# Mutations in a minibinder against a Streptomyces phosphotransferase domain protein

The target was an aminoglycoside phosphotransferase domain-containing protein from Streptomyces.

Target sequence: MDASVEQLLVQLHLGSLDASEVFSYPGRNDNWSGVTDTGNAVFVKRLKGNPKESLKRYQRLMSFERLMDRGQSPFPRPEFLGGDEEQRLLVFGMLDDIRSGSELAAEEEFTEATSAEAGRTVAALHRLPFLPEDFPEPDPHPYPPVEDLRSLPLEHYVNATGAFIQGWGLLQRDTALLDGLERLRATEADVAHVPIHGDLRLDQFLATDSALYVNDWEEFRLGDPARDVGAYVGEWLHRAVLRIPSQEADDAFSATLTHEEVVARGSEELTRVLPLIAAFHRGYREGGGPDDDGLVVRATSYAGWHLIDRLIASTKENGRLSAIVRAAAGIGRTALLDPRSFVSTVGLGEAA

Starting binder sequence: GKLTKEEQEELNMKQIEQLIKEVKENHPEYEEVAKEKLKEAKENGEELTAANLIKYLARYAKEKGDYEFFLFLAEFALRLILFNIRVKRN

Structure prediction before any mutation:
Amino acid sequence: MDASVEQLLVQLHLGSLDASEVFSYPGRNDNWSGVTDTGNAVFVKRLKGNPKESLKRYQRLMSFERLMDRGQSPFPRPEFLGGDEEQRLLVFGMLDDIRSGSELAAEEEFTEATSAEAGRTVAALHRLPFLPEDFPEPDPHPYPPVEDLRSLPLEHYVNATGAFIQGWGLLQRDTALLDGLERLRATEADVAHVPIHGDLRLDQFLATDSALYVNDWEEFRLGDPARDVGAYVGEWLHRAVLRIPSQEADDAFSATLTHEEVVARGSEELTRVLPLIAAFHRGYREGGGPDDDGLVVRATSYAGWHLIDRLIASTKENGRLSAIVRAAAGIGRTALLDPRSFVSTVGLGEAA
Amino acid sequence: GKLTKEEQEELNMKQIEQLIKEVKENHPEYEEVAKEKLKEAKENGEELTAANLIKYLARYAKEKGDYEFFLFLAEFALRLILFNIRVKRN
Repeated sequence: MDASVEQLLVQLHLGSLDASEVFSYPGRNDNWSGVTDTGNAVFVKRLKGNPKESLKRYQRLMSFERLMDRGQSPFPRPEFLGGDEEQRLLVFGMLDDIRSGSELAAEEEFTEATSAEAGRTVAALHRLPFLPEDFPEPDPHPYPPVEDLRSLPLEHYVNATGAFIQGWGLLQRDTALLDGLERLRATEADVAHVPIHGDLRLDQFLATDSALYVNDWEEFRLGDPARDVGAYVGEWLHRAVLRIPSQEADDAFSATLTHEEVVARGSEELTRVLPLIAAFHRGYREGGGPDDDGLVVRATSYAGWHLIDRLIASTKENGRLSAIVRAAAGIGRTALLDPRSFVSTVGLGEAA
Repeated sequence: GKLTKEEQEELNMKQIEQLIKEVKENHPEYEEVAKEKLKEAKENGEELTAANLIKYLARYAKEKGDYEFFLFLAEFALRLILFNIRVKRN
């Protein structure tokens, strides 16, 4: 923790953090949390990376905070206490006794009620009022990265693992998949854009005894609301499939599981998550989320992309092209290429 | 909702046809094996479903030690499971 953090806390009248009592968590960004000498429980984040990209992420977070304040905070968020654009620092009020959506899911405590609340929250986000001046420059979502998939930039090869190269190559050779991704990207120009989270994952939900919070607004922008709905669907499908092996995925899946065990475990895990997806969709509709005719079809396609993206992410995070992640991506491919037939299958076909 | 017997039989045959089509496209060396295993399942009195065909093919893939074919069958089975859960709950 450097002097710029302490200087910002003083400027905000929050006191100072004792270095012996500060906590930091591993992640892409630097962070510090604790209780100041004046009794303020704070969480400090510094956005890391390329200066242009970190500035843009800071500006997206600030745009989110401004729109939430103007929209009368239609869903809970950690209190924003202030920031320093030059230093890429943001200060939030620390939440007590939180559990992430991933932790709730691991304990089998992510309920249908919680999922419906997530749906209402995402609907409220997508209904957040805005003016053209709030988004003065185009900020298109970078994913799916169709151009990169067709031509793999040199920078990706220089830092790539063997597993990444193999996984990326599988995608590049699949021309039907690339054409489907291109169609999905092209469709976005023809739909109404709303405020979106842009990177929704299960670990971005933070639960307390009284409220469900959503975090990590670094990708906040105008976009297709189906992106967030699809990411939520894809996250649960991915989790269900990855839980099929009872041991480490590569060895257990290929060496010890029988077809009958894959079927039995697959049925069990998929049966567990489909009601959660359906509850989310009901909450989304009840919350007044956009309801254009194509939303659930596009969301099914984006769920497909989410599963495929998890293949690429797994090669970077684990250095492995695991069989179970490939199976999940195969389901994703079907959802992407034939979304109309797959809407009900992924849990989005139920009426409100 | 529940499918009628005729609707279920039509769905079963469509799913078998899709499985054989995907075997032909992705693992053409197993196309004839898939047809043989379908015939074997019928001769054994088993219901003609994609799930039963996959059972025979997965056993064959394990006997051959063909990891990639087994993975393909597992992937298809998971897609089938997902669809069938939805049909049963309606």

All structures and all gains or losses in binding were computational predictions, unconfirmed by measurement.

1. Leu71Ala, in the binder's fourth helix, ranked better than the starting design. Leucine had touched target Phe253, Ala323, Arg326 and Ala327, whereas alanine kept only Ala323 and Arg326. Binder Tyr67 gained a hydrogen bond to the target's Leu321 backbone, and binder Arg86 lost one to the Ser344 backbone. The smaller side chain may have let the helix settle more comfortably. This design became the template.

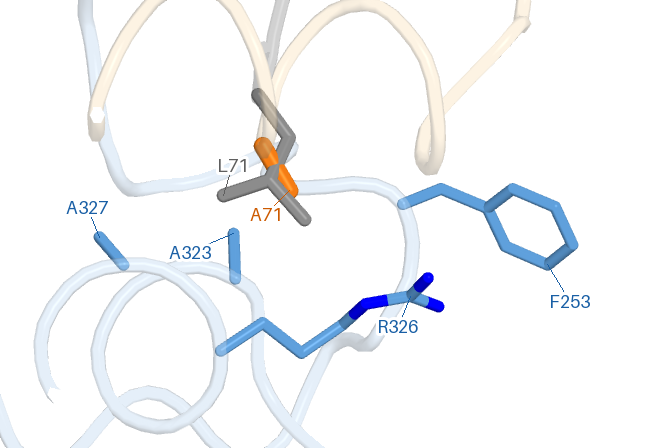
Leu71Ala with target Phe253, Ala323, Arg326 and Ala327, showing the old side chain in gray, the new one in orange and target residues in blue. These views use one predicted model apiece and draw its polar contacts as dashes; the text counts only contacts that most of the models share.

2. Tyr67Val, one turn earlier in that helix, was predicted to be advantageous. Tyrosine had lain against target Phe253 and Arg326 and hydrogen-bonded to the Leu321 backbone. Valine retained Phe253 and picked up Ala323, suggesting that a compact side chain fitted well and that the ring and its hydrogen bond were dispensable. The mutation was added to the template.

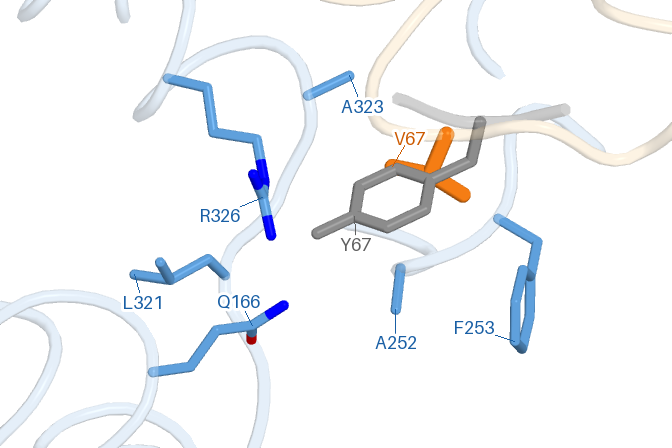
Tyr67Val with nearby target residues, including Phe253, Leu321, Ala323 and Arg326.

3. Ala71Tyr ranked far worse than the template. Tyrosine reached target Phe253 and still met Ala323, but lost Arg326, while binder Val67 and Glu68 lost their packing against Ala323 and Arg326, respectively. Since alanine had also outranked leucine, bulk here probably hindered the approach of the helix. Ala71 stayed.

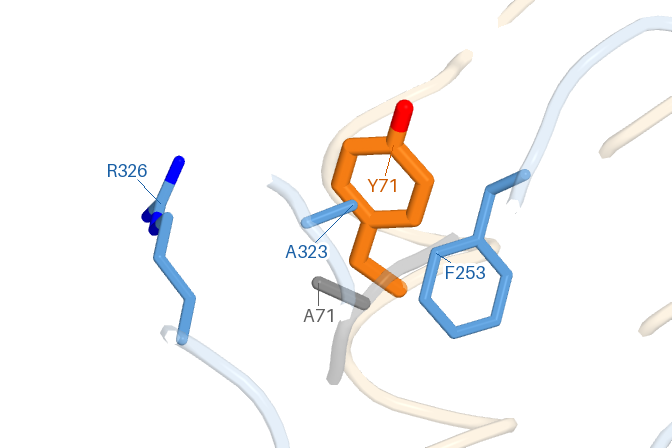
Ala71Tyr with target Phe253, Ala323 and Arg326.

4. Phe70Leu, also in the fourth helix, was predicted to be highly damaging. The phenyl ring had rested on target loop residues Leu257 and Thr258, but leucine made no lasting contact with the target. Binder Val67, Glu68 and Ala74 lost contacts too. The ring's reach and flat surface seemed necessary to engage this loop, and Phe70 was retained.

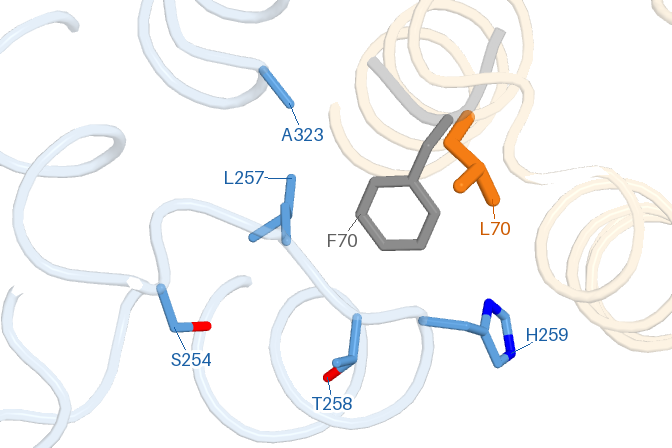
Phe70Leu with nearby target residues, including Leu257, Thr258 and His259.

5. Ala77Lys, midway along the same helix, ranked far below the template and was discarded. Alanine had only grazed target His259 and Val262, yet with lysine no reliable binding arrangement was predicted. A long, charged side chain probably could not be housed so close to this partly nonpolar surface.

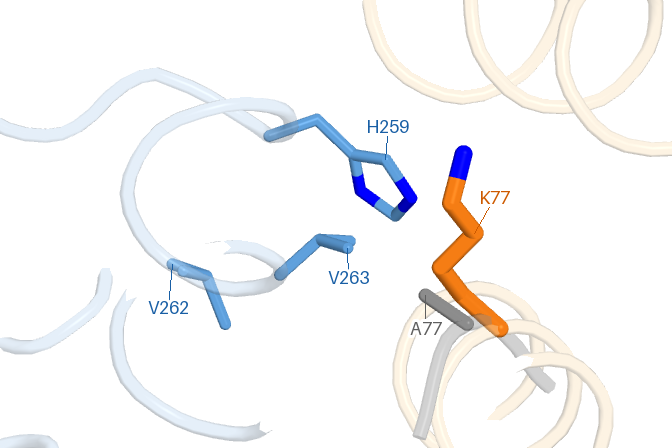
Ala77Lys with target His259, Val262 and Val263.

6. Leu82Val was predicted to be severely damaging. Leucine, in the later part of the fourth helix, had nestled against target Leu270, Leu274 and Thr345, and the valine variant could not be placed on the target with confidence. Valine is shorter and less favorable in helices, and either property could have contributed. The template was unchanged.

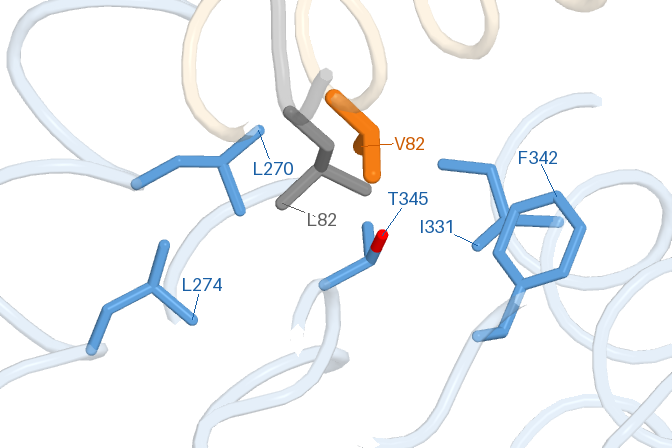
Leu82Val with target Leu270, Leu274, Ile331, Phe342 and Thr345.

7. Ala51Asn, in the binder's third helix, ranked better. Alanine had scarcely reached target His259, whereas asparagine hydrogen-bonded to it through both side chain and backbone. Binder Lys62 also gained a hydrogen bond to the target's Ala255 backbone, although binder Ala58 lost contact with His259. A short amide was a plausible partner for the polar histidine, and Asn51 joined Val67 and Ala71 in the template.

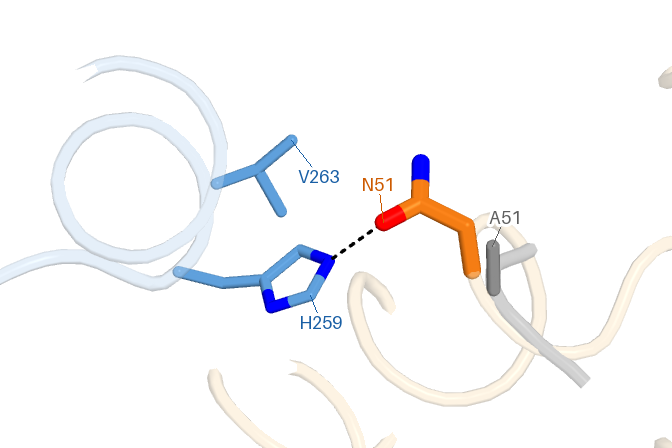
Ala51Asn with target His259 and Val263.

8. Phe83Val was predicted to be tolerated, ranking about level with the template. Both side chains merely brushed target Thr345 from the fourth helix, so the ring apparently contributed little to recognition. The mutation was not carried forward.

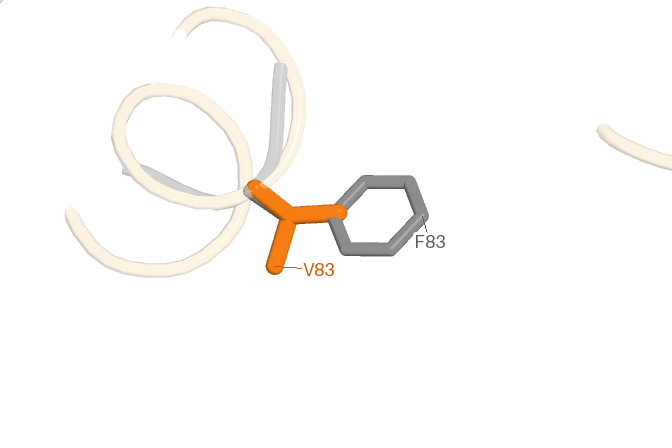
Phe83Val, with no target residue near enough to be drawn.

9. Val67Glu left the ranking essentially unchanged. Valine's nonpolar contacts with target Phe253 and Ala323 gave way to a salt bridge with Arg320 and a hydrogen bond to the Ala323 backbone. The polar gains may have roughly offset the lost packing, with the site accepting either chemistry. The template kept valine.

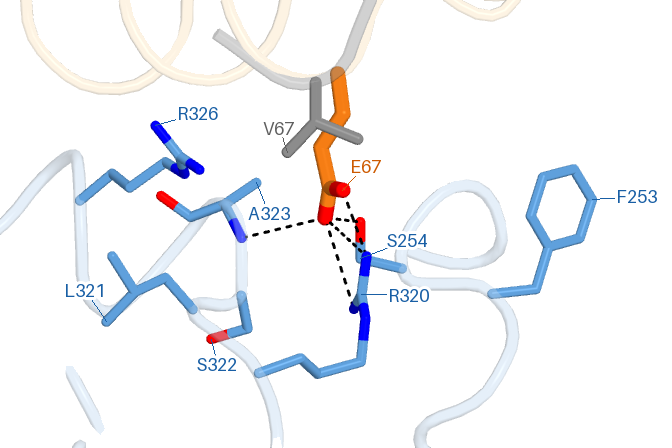
Val67Glu with nearby target residues, including Phe253, Arg320 and Ala323.

10. Leu82Val, now made in the template containing Asn51, ranked worse, though less severely than before. This time valine was modelled against the same target residues as leucine: Leu270, Leu274 and Thr345. The contacts therefore did not explain the loss, although looser packing or a less stable helix would fit both results. Leu82 remained.

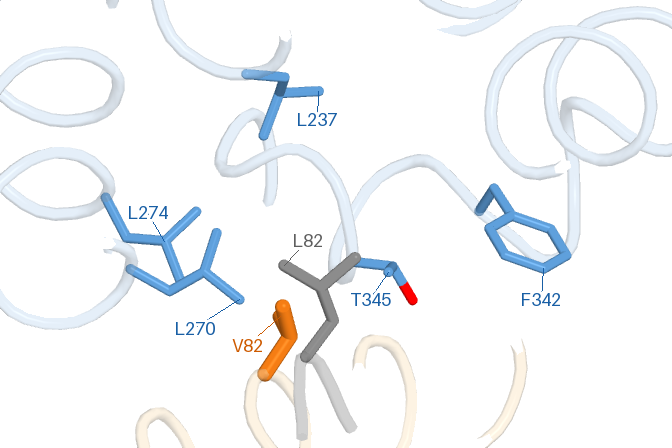
Leu82Val with target Leu237, Leu270, Leu274, Phe342 and Thr345.

11. Glu75Val, in the middle of the fourth helix, was predicted to be tolerated. Glutamate had lain along target Ala327, Gly330 and Ile331 without forming a salt bridge. Valine kept Ala327 and Gly330, while binder Leu78 lost contact with target Ile244. The charge appeared unnecessary, but removing it brought no gain, so Glu75 stayed.

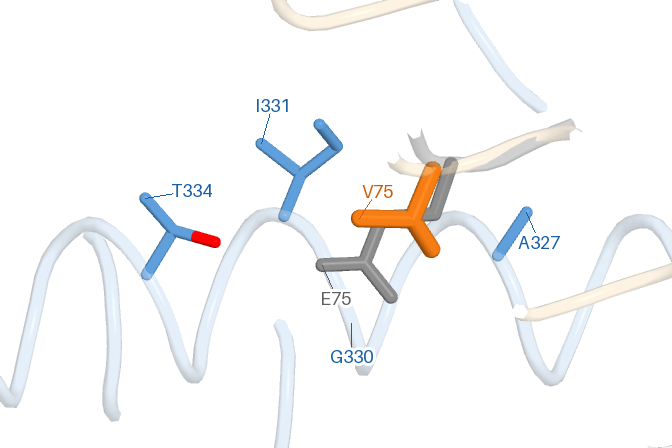
Glu75Val with target Ala327, Gly330, Ile331 and Thr334.

12. Ile81Val ranked about the same as the template and was not adopted. From the fourth helix, isoleucine had spanned target Val263, Gly266, Ser267 and Leu270, while valine reached only Val263 and Ser267. A slightly smaller side chain with the same branching apparently preserved enough of the fit.

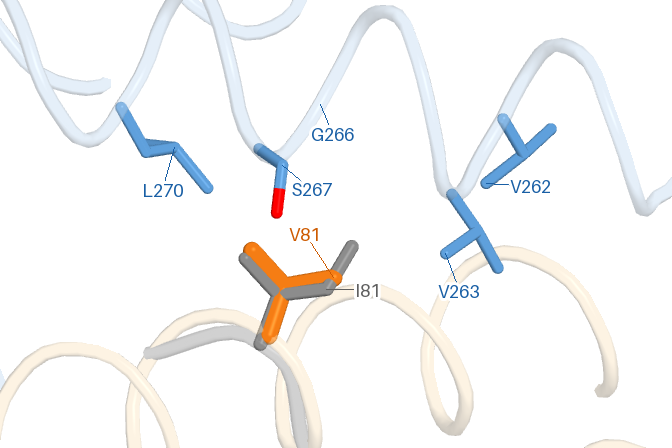
Ile81Val with nearby target residues, including Val263, Gly266, Ser267 and Leu270.

13. Lys55Met, in the third helix, was predicted to be damaging. Methionine pressed against target His259 and Glu260, which lysine had only skimmed. However, the binder lost the hydrogen bonds from the Asn51 backbone to His259 and from Lys62 to the Ala255 backbone. These losses, perhaps with the removal of a positive charge near Glu260, may have outweighed the added packing. Lys55 was kept.

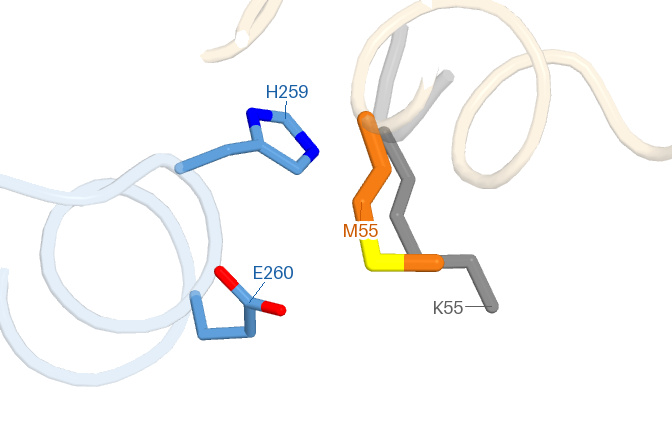
Lys55Met with target His259 and Glu260.

14. Ile81Phe ranked far worse and was rejected. Isoleucine had fitted against the target helix from Val263 to Leu270, but phenylalanine yielded no dependable model of the complex. Given that valine had been tolerated, the site probably allowed slight shrinkage but lacked room for an aromatic ring.

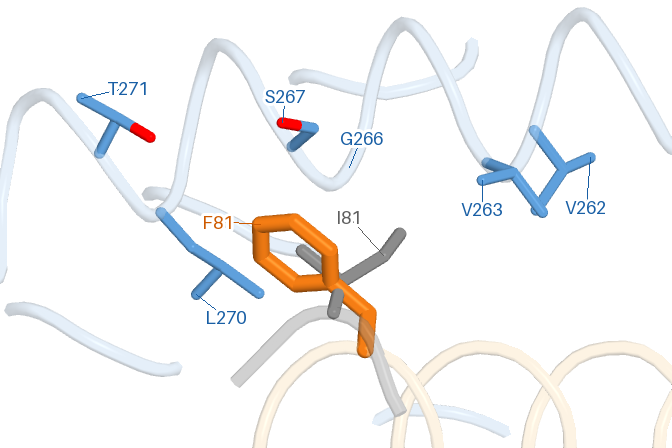
Ile81Phe with nearby target residues, including Val263, Gly266, Ser267 and Leu270.

15. Glu75Leu was predicted to be strongly damaging, and the template again stood. Glutamate had contacted target Ala327, Gly330 and Ile331, whereas the leucine variant found no convincing position on the target. Loss of charge alone was an unlikely cause, because valine had been tolerated. Leucine's shape may have fitted poorly, but the contacts did not settle this.

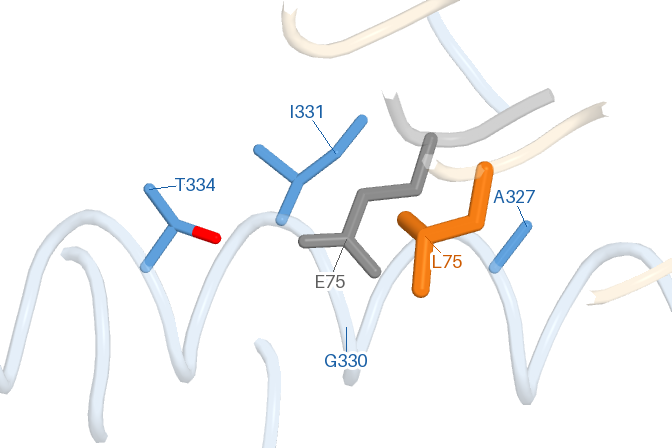
Glu75Leu with target Ala327, Gly330, Ile331 and Thr334.

The best design overall was the seventh, combining Ala51Asn, Tyr67Val and Leu71Ala. It ranked far better than the starting binder, and its interface was predicted with confidence.

Final binder sequence: GKLTKEEQEELNMKQIEQLIKEVKENHPEYEEVAKEKLKEAKENGEELTANNLIKYLARYAKEKGDVEFFAFLAEFALRLILFNIRVKRN

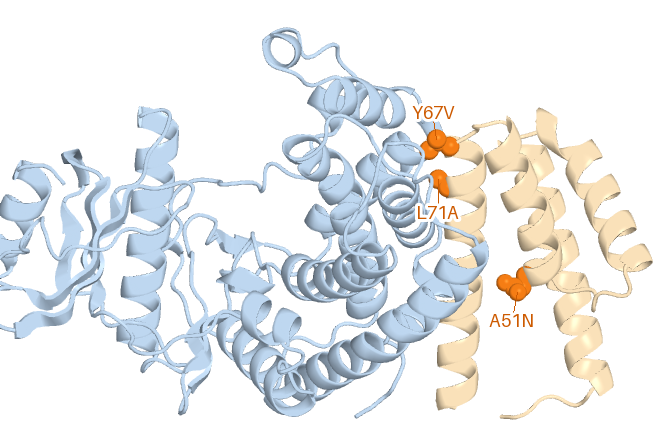
The final complex, with the target in pale blue, the binder in pale orange and side chains that differ from the start as orange spheres.

The predictions favored a binder whose fourth helix presented a closely fitted, largely nonpolar face. They preferred an aromatic ring at binder position 70 beside target Leu257, alanine at 71 and 77, isoleucine or valine at 81, and leucine at 82 against target Leu270 and Leu274. Positions 67 and 75 accepted either valine or glutamate, and 83 accepted phenylalanine or valine. Binder Leu78, against target Val241, Ile244, Val262 and Ile331, and binder Ile85, against Leu270, Thr271 and Leu274, also carried the modelled interface but were never varied.

Around this face, the predictions favored polar partners: binder Asn51 for target His259, and Lys55 near Glu260. The unvaried binder residues Lys62 and Glu68 added hydrogen bonds to the target's loop backbone and a salt bridge to Arg326, respectively. The changes to avoid, on these predictions, were added bulk at 71, 77 or 81, smaller side chains at 70 or 82, leucine at 75 and methionine at 55.